Scientist: The target is a Photorhabdus luminescens subsp. laumondii TTO1 protein, listed as "complete genome segment 8/17".

Target sequence: MPTQSDIFTAIKNRILMMKDIEEEEITPESYFISLKFDSLDYVEIQVFVLETYGIMLKAELFSDHSISTLDELTNYVKSKL

Starting antibody Fv: VH: QVQLQESGPGLVKPSETLSLTCTVSGFSVSTGFYHWVRQAPGKGLEWLGVIVNDIFTNYNTPFTSRLTISVDTSKNQFSLKLSSVTAADTAVYYCARIPHGDPPHWGQGTLVTVSS VL: EIVLTQSPDFQSVTPKEKVTITCRASQSVYENLHWYQQKPDQSPKLLIKHASTLMSGIPSRFSGSGSGTDFTLTINSLEAEDAATYYCQQSNLFPYTFGQGTKLEIK

Folding the sequences together gives this model.
């Protein structure tokens, strides 16, 4: 059973592969908008979470602001395990 | 070196299915972001849809009932099928790989004319 | 669907002059707005990504600015080779959309 820290680290590492940003710029409080996420970035995260944890993230979670930060995403993923 | 090239018939009859293939060099089509975009003669660019990592598809709203984008990993190709075509589907069709953070790669485009 | 409206539709411009093309989005796209150049019978070419990031190999006379709903492409000293149609494109939400295009001609 992955911990919240395990889930955050996995998502952070995926974002570092996706974006040309420094590791220090990614914190649990980071907003996806501040990391300059676009529609394909959200799809990449949706695919990653589905492949890694078997959890389907609906796009509405991002567009309705239920999930706006890394820690909100991490908590959501943890809650569905 | 990444290259994309469209292929398929240049003439399609109304009511039939338009079928195009994009051959990709330099990346596996099973990973990445592969798009179809079209441009009617003298008109602007129109996004048709995307396939991502051979898993996720998203189609532009007017095309959701007629459009299929798929991948053939054995040939390293992705394809477009647009059913029930009319003259309004006459356009130059572009395939593109629009990667995350990297420069996009576009095919040269292929004209498809829908005419009886 | 996010509608992108460009202005002007067409402009005939003297070489060496400054050109400004605007793009207005029907709702915020933040910085997920990109500028393409397309010459006749060619594929679109990405000039500027994320509102203001100039792509490698694009002349420094091109610049982009804006965020949210209002964006500008500027060509500071127009060259003859800049005659083309210019499109803004948003990637904030599916479906991707393009502006209607701005055709630039050189006098």
């Amino acid at each position: 059973m992955p911990t919240q820290s395990d889930i955050f680290t996995a998502i952070k590492n995926r974002i570092l592969m996706m974006k040309d940003i420094e590791e220090e710029e990614i914190t649990p409080e980071s907003y996806f908008i501040s990391l300059k996420f676009d529609s394909l970035d959200y799809v990449e995260i949706q695919v990653f979470v589905l492949e890694t944890y078997g959890i389907m993230l609906k796009a509405e979670l991002f567009s309705d602001h239920s999930i706006s930060t890394l820690d909100e995403l991490t908590n959501y993923v943890k809650s569905k395990l | 070196q990444v290259q994309l090239q469209e292929s398929g018939p240049g003439l399609v009859k109304p009511s039939e299915t338009l079928s195009l293939t994009c051959t990709v060099s330099g990346f596996s089509v099973s990973t990445g972001f592969y798009h179809w975009v079209r441009q009617a003669p003298g008109k602007g660019l129109e996004w048709l849809g995307v396939i991502v990592n051979d898993i996720f598809t998203n189609y532009n709203t007017p095309f959701t009932s007629r459009l299929t984008i798929s991948v053939d990993t054995s040939k390293n190709q992705f394809s477009l099928k647009l059913s029930s075509v009319t003259a309004a589907d006459t356009a130059v069709y572009y395939c593109a790989r629009i990667p995350h953070g990297d420069p996009p790669h576009w095919g040269q485009g292929t004209l498809v004319t829908v005419s009886s | 669907e996010i509608v992108l409206t460009q202005s002007p539709d067409f402009q005939s411009v003297t070489p060496k002059e400054k050109v400004t093309i605007t793009c207005r989005a029907s709702q915020s796209v933040y910085e997920n707005l990109h500028w393409y150049q397309q010459k006749p019978d060619q594929s679109p070419k990405l000039l500027i990504k994320h509102a203001s990031t100039l792509m490698s190999g694009i002349p420094s006379r091109f610049s982009g600015s804006g965020s949210g709903t209002d964006f500008t492409l500027t060509i500071n000293s127009l060259e003859a080779e800049d005659a083309a149609t210019y499109y803004c494109q948003q990637s904030n939400l599916f479906p991707y959309t393009f502006g209607q295009g701005t055709k630039l001609e050189i006098k």

Every structure and binding outcome we discuss is computed rather than measured.

Numbering sequentially along each chain, light Ser91 hydrogen-bonds to target Asp38 and, through its backbone, to Ser39. What does Ser91Tyr do to recognition of the target?

Colleague: Predicted recognition looks essentially the same, so the parent sequence stays. The mutant can't be placed reliably on the target, which leaves the tyrosine's contacts unknown.

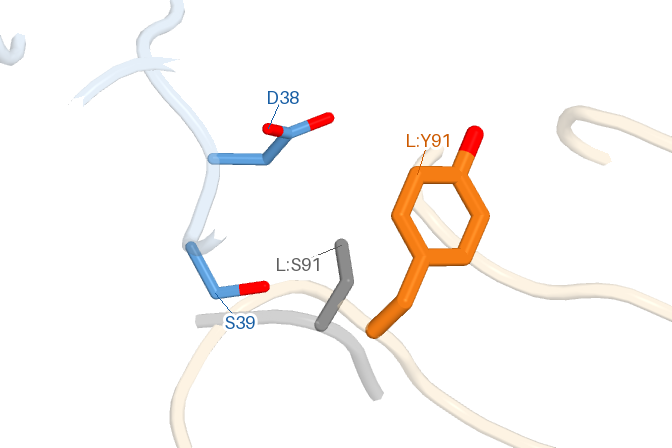
Light Ser91Tyr is shown with the old side chain gray, the new one orange, and target Asp38 and Ser39 blue. Only one of the repeated predictions is pictured each time, with dashes for its possible hydrogen bonds; the text counts only contacts that most of the models share.

Scientist: Heavy His100, in CDR-H3, hydrogen-bonds to target Asp41 and the backbone of Met18. How's binding affected by His100Tyr?

Colleague: It isn't, really, in the prediction, and we keep histidine. The mutant's position is too uncertain to say whether tyrosine replaces those bonds.

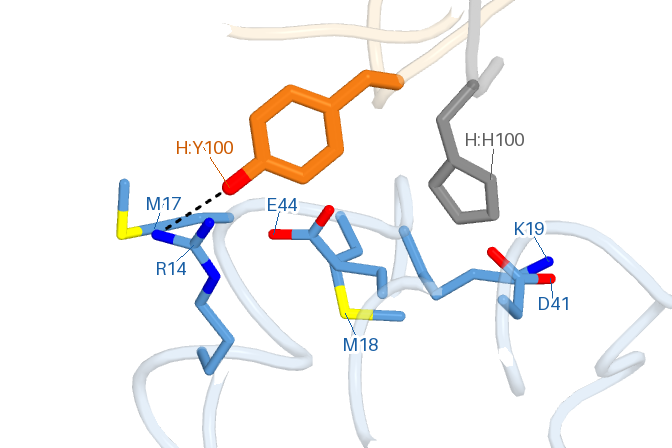
Heavy His100Tyr is shown with target residues including Met18, Asp41 and Glu44.

Scientist: Heavy Phe56, in CDR-H2, rests against Val43 on a target helix. True or false: Phe56His would outperform the parent sequence.

Colleague: False, it's predicted to underperform. There's no dependable structure, but a smaller, more polar ring may be a poorer partner for valine.

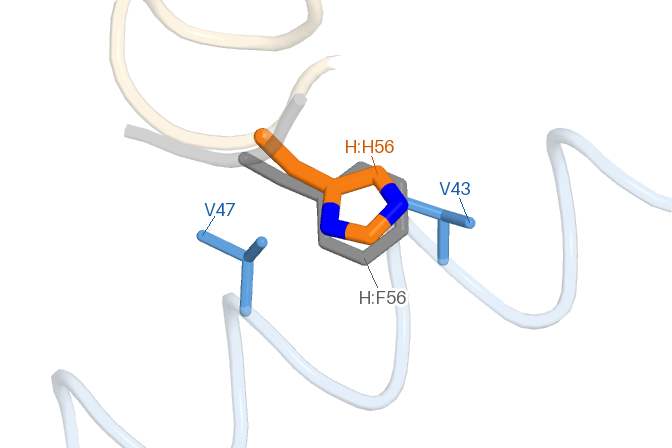
Heavy Phe56His appears with target Val43 and Val47.

Scientist: Light Phe94, in CDR-L3, touches target Ser39, Leu40 and Val43. How does Phe94Ser compare with the parent sequence?

Colleague: It probably underperforms. Its modelled placement is unreliable, though serine is presumably too small and polar to cover the leucine and valine.

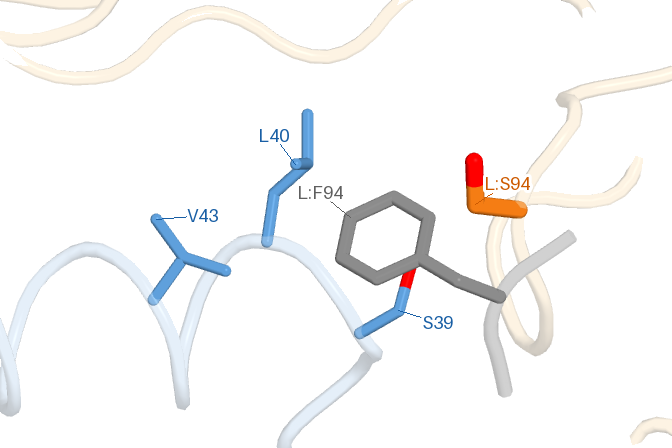
Light Phe94Ser appears with target Ser39, Leu40 and Val43.

Scientist: Light Tyr96, in the same loop, hydrogen-bonds to target Ser39 and lies against Leu40. Assume Tyr96Trp is introduced. Is binding predicted to drop?

Colleague: No, it's predicted to rise sharply, and this mutant becomes the parent sequence. Tryptophan keeps both contacts. Its broader ring probably covers Leu40 better while still offering a hydrogen-bond donor.

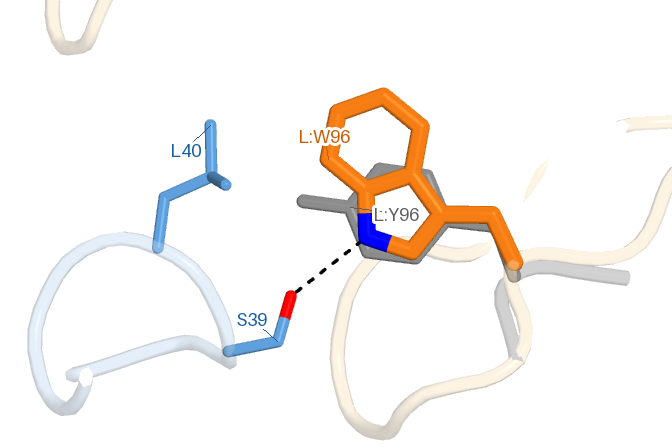
Light Tyr96Trp is drawn with target Ser39 and Leu40.

Scientist: Heavy Pro99, in CDR-H3, has no consistent contact with the target. Can you help me understand the effect of Pro99Asp on recognition?

Colleague: Predicted recognition improves, and the mutation is carried forward. Aspartate only grazes target Leu40. Heavy Phe33 gains contact with target Val43, and heavy His100 trades target Met18 for Leu40, which light Phe94 stops touching. Removing proline may let the loop settle differently, but aspartate's own contact doesn't explain the gain.

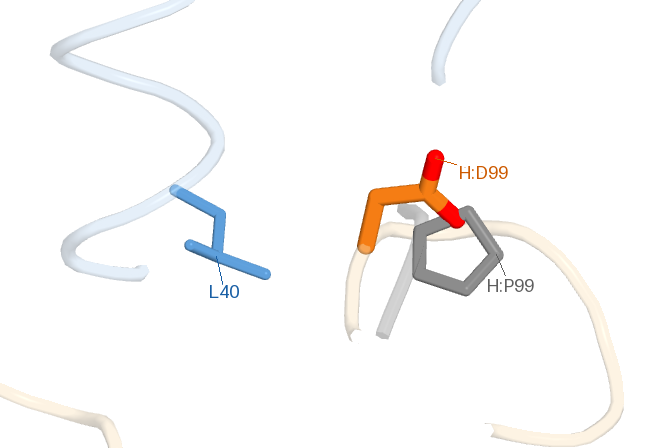
Heavy Pro99Asp is drawn with target Leu40.

Scientist: Heavy Gly101 also lacks a steady target contact. How's binding affected by Gly101Leu?

Colleague: Positively, according to the prediction, so it joins the parent sequence. Leucine reaches target Met18, Lys19 and Asp20, where a helix gives way to a loop, and heavy His100 touches Met18 again. The likely benefit is nonpolar packing where glycine has no side chain to offer.

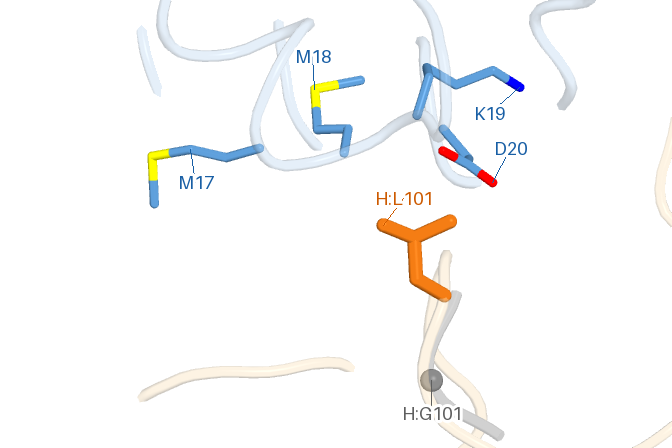
Heavy Gly101Leu is shown with target Met17, Met18, Lys19 and Asp20.

Scientist: Heavy Val52, in CDR-H2, sits against target Val43. True or false: Val52Leu would outperform the parent sequence.

Colleague: True, it's expected to bind better, and we keep it. Leucine itself only brushes target Val43 and Val47. Heavy Ile55 takes over from heavy Asn53 against Val47, and light Phe94 regains target Leu40. The benefit may therefore come from how the surrounding residues fit.

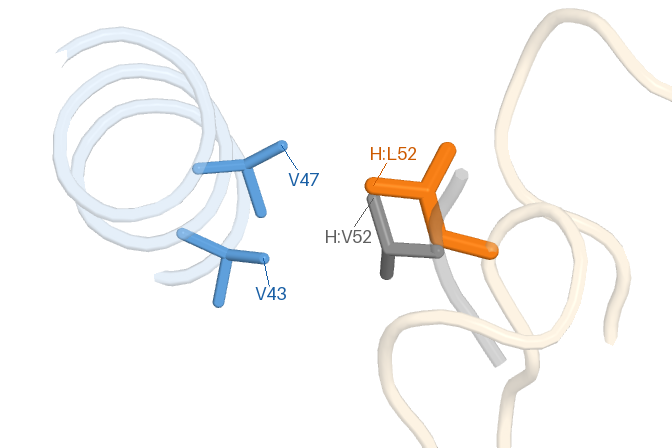
Heavy Val52Leu is shown with target Val43 and Val47.

Scientist: Light Trp96 hydrogen-bonds to target Ser39 and covers Leu40. Evaluate Trp96Lys against the parent sequence.

Colleague: It's predicted to underperform by a wide margin. Lysine retains both contacts, but heavy Phe33 loses target Glu44, and light Asn92 loses a backbone hydrogen bond to target Ser39. A flexible chain probably supports this region poorly, and burying a charge beside Leu40 could add to the cost.

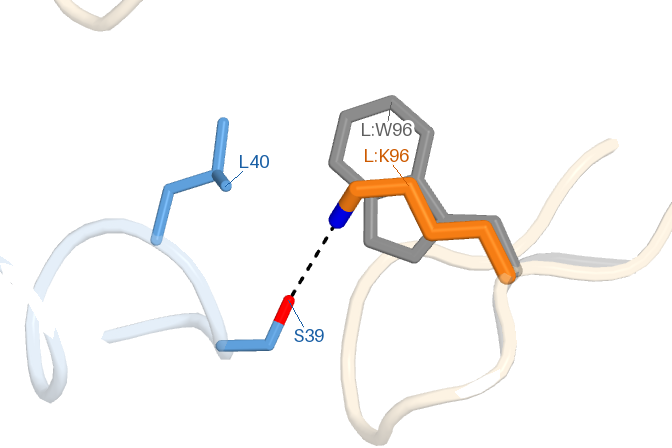
Light Trp96Lys appears with target Ser39 and Leu40.

Scientist: Assume light Trp96Thr replaces that same ring beside target Ser39 and Leu40. Is binding predicted to drop?

Colleague: Yes, it's predicted to drop, so tryptophan stays. Threonine makes no lasting target contact, and the same contacts of heavy Phe33 and light Asn92 disappear. It seems too short to reach, though being uncharged may explain why it suffers less than lysine.

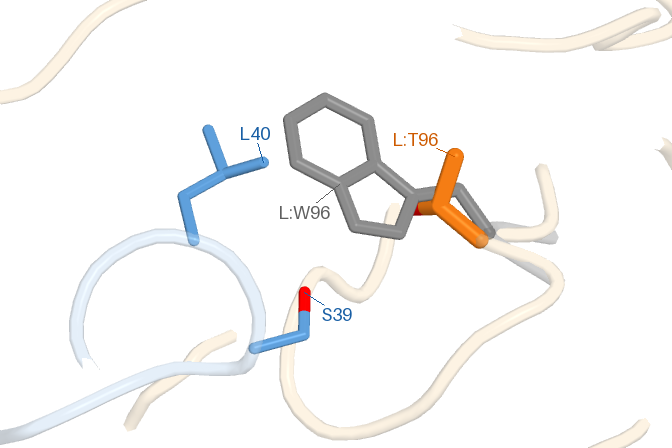
Light Trp96Thr appears with target Ser39 and Leu40.

Scientist: Back at heavy Phe56, which leans on target Val43, I wonder what Phe56Leu does to recognition.

Colleague: Recognition suffers in the prediction. Leucine touches target Gln46 and Val47 as well as Val43, so having more neighbours doesn't ensure a better fit. Taken with histidine, this suggests the position prefers a ring that is both aromatic and nonpolar.

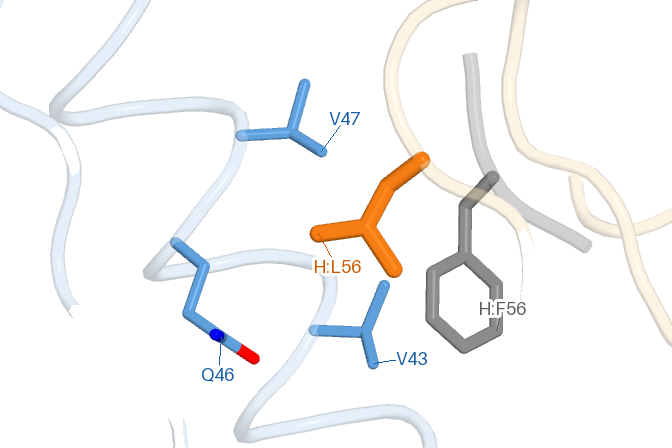
Heavy Phe56Leu is drawn with target Val43, Gln46 and Val47.

Scientist: Heavy Phe33, in CDR-H1, spans target Leu40, Val43 and Glu44. How's binding affected by Phe33Ile?

Colleague: Negatively, as modelled, so phenylalanine remains. Isoleucine holds on to Leu40 alone. The shorter, branched side chain probably can't stretch to the next turn of the helix.

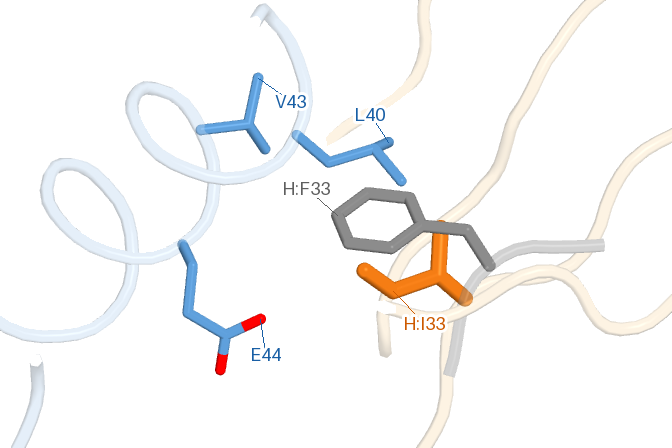
Heavy Phe33Ile is drawn with target Leu40, Val43 and Glu44.

Scientist: Light Tyr30, in CDR-L1, contacts target Ile33. True or false: Tyr30Leu would outperform the parent sequence.

Colleague: False, the two are predicted to tie, and tyrosine stays. Leucine also meets Ile33, which suggests that neither the ring nor its hydroxyl is essential.

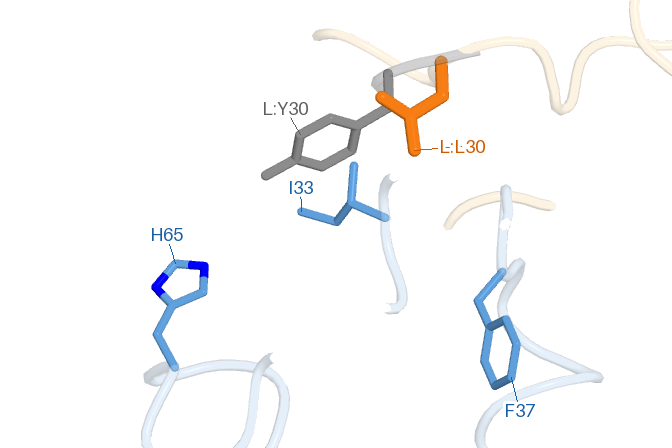
Light Tyr30Leu is shown with target Ile33, Phe37 and His65.

Scientist: At that same contact with target Ile33, how would you rate light Tyr30Trp?

Colleague: It probably matches the parent sequence in predicted binding, and isn't adopted. Tryptophan still rests on Ile33, and its extra surface apparently adds little.

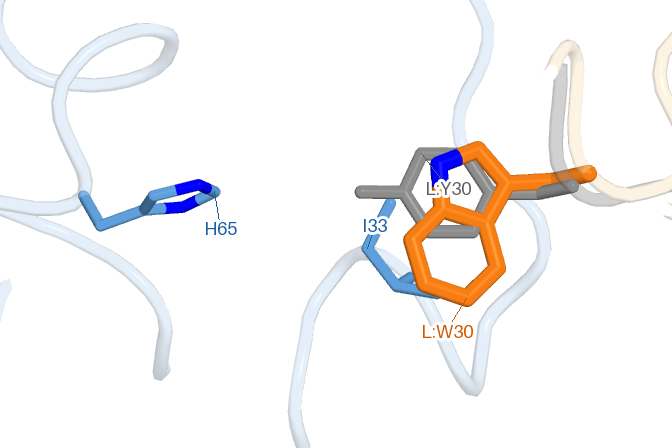
Light Tyr30Trp is shown with target Ile33 and His65.

Scientist: Light Asn32 hydrogen-bonds to the backbone of target Phe37 and sits against Asp38. With Asn32Ala, is binding predicted to drop?

Colleague: No, it's predicted to stay level, and the parent sequence is unchanged. Alanine loses the hydrogen bond and only skims Asp38. That bond may do little more than repay the cost of displacing water.

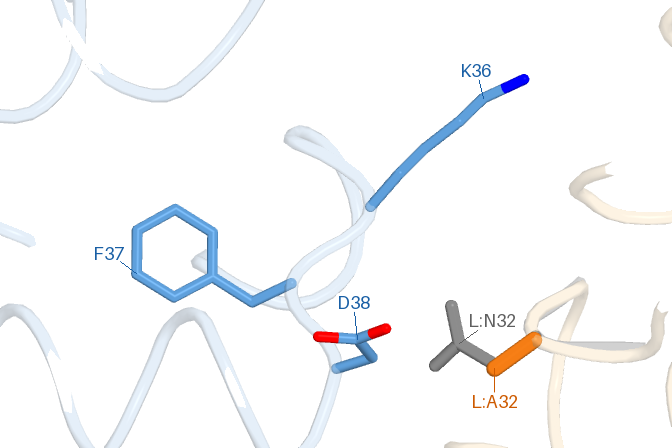
Light Asn32Ala appears with target Lys36, Phe37 and Asp38.

Scientist: Which design ranks best overall?

Colleague: The one combining light Tyr96Trp with heavy Pro99Asp, Gly101Leu and Val52Leu. It's predicted to bind far better than the start, with a confidently modelled interface.

Its sequence is: VH: QVQLQESGPGLVKPSETLSLTCTVSGFSVSTGFYHWVRQAPGKGLEWLGVILNDIFTNYNTPFTSRLTISVDTSKNQFSLKLSSVTAADTAVYYCARIDHLDPPHWGQGTLVTVSS VL: EIVLTQSPDFQSVTPKEKVTITCRASQSVYENLHWYQQKPDQSPKLLIKHASTLMSGIPSRFSGSGSGTDFTLTINSLEAEDAATYYCQQSNLFPWTFGQGTKLEIK

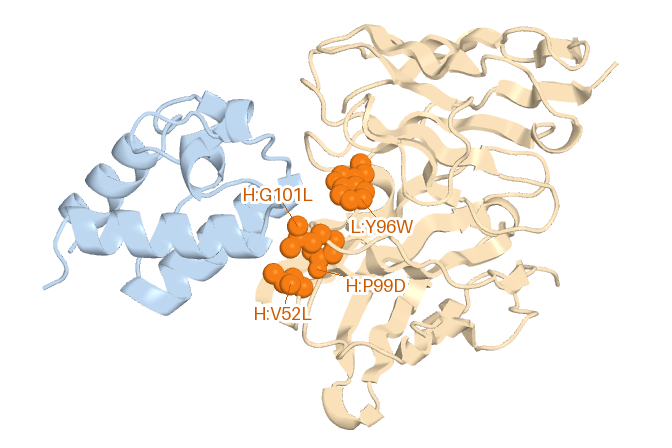
The whole final complex is shown with the target pale blue, the binder pale orange, and side chains that differ from the start as orange spheres.

Scientist: What does this target want from a binder?

Colleague: The predictions favor large nonpolar rings around the target helix bearing Leu40 and Val43: tryptophan at light 96, which also hydrogen-bonds to target Ser39, and phenylalanine at light 94, heavy 33 and heavy 56. They favor leucine at heavy 52, and at heavy 101 to reach target Met18 through Asp20. Aspartate is preferred over proline at heavy 99, although it ends up near the like charge of target Glu44, so its charge may not be what helps.

Polar contacts complete the modelled interface. Heavy His100 bonds to target Asp41 and Glu44, light Ser91 bonds to target Asp38 and Ser39, and light Glu31 forms a salt bridge with target Lys36, though no mutant shows these to be essential. Light 30 and 32 tolerate the replacements tried. The predictions argue against trading the central aromatic residues for smaller or more polar ones, and above all against lysine at light 96.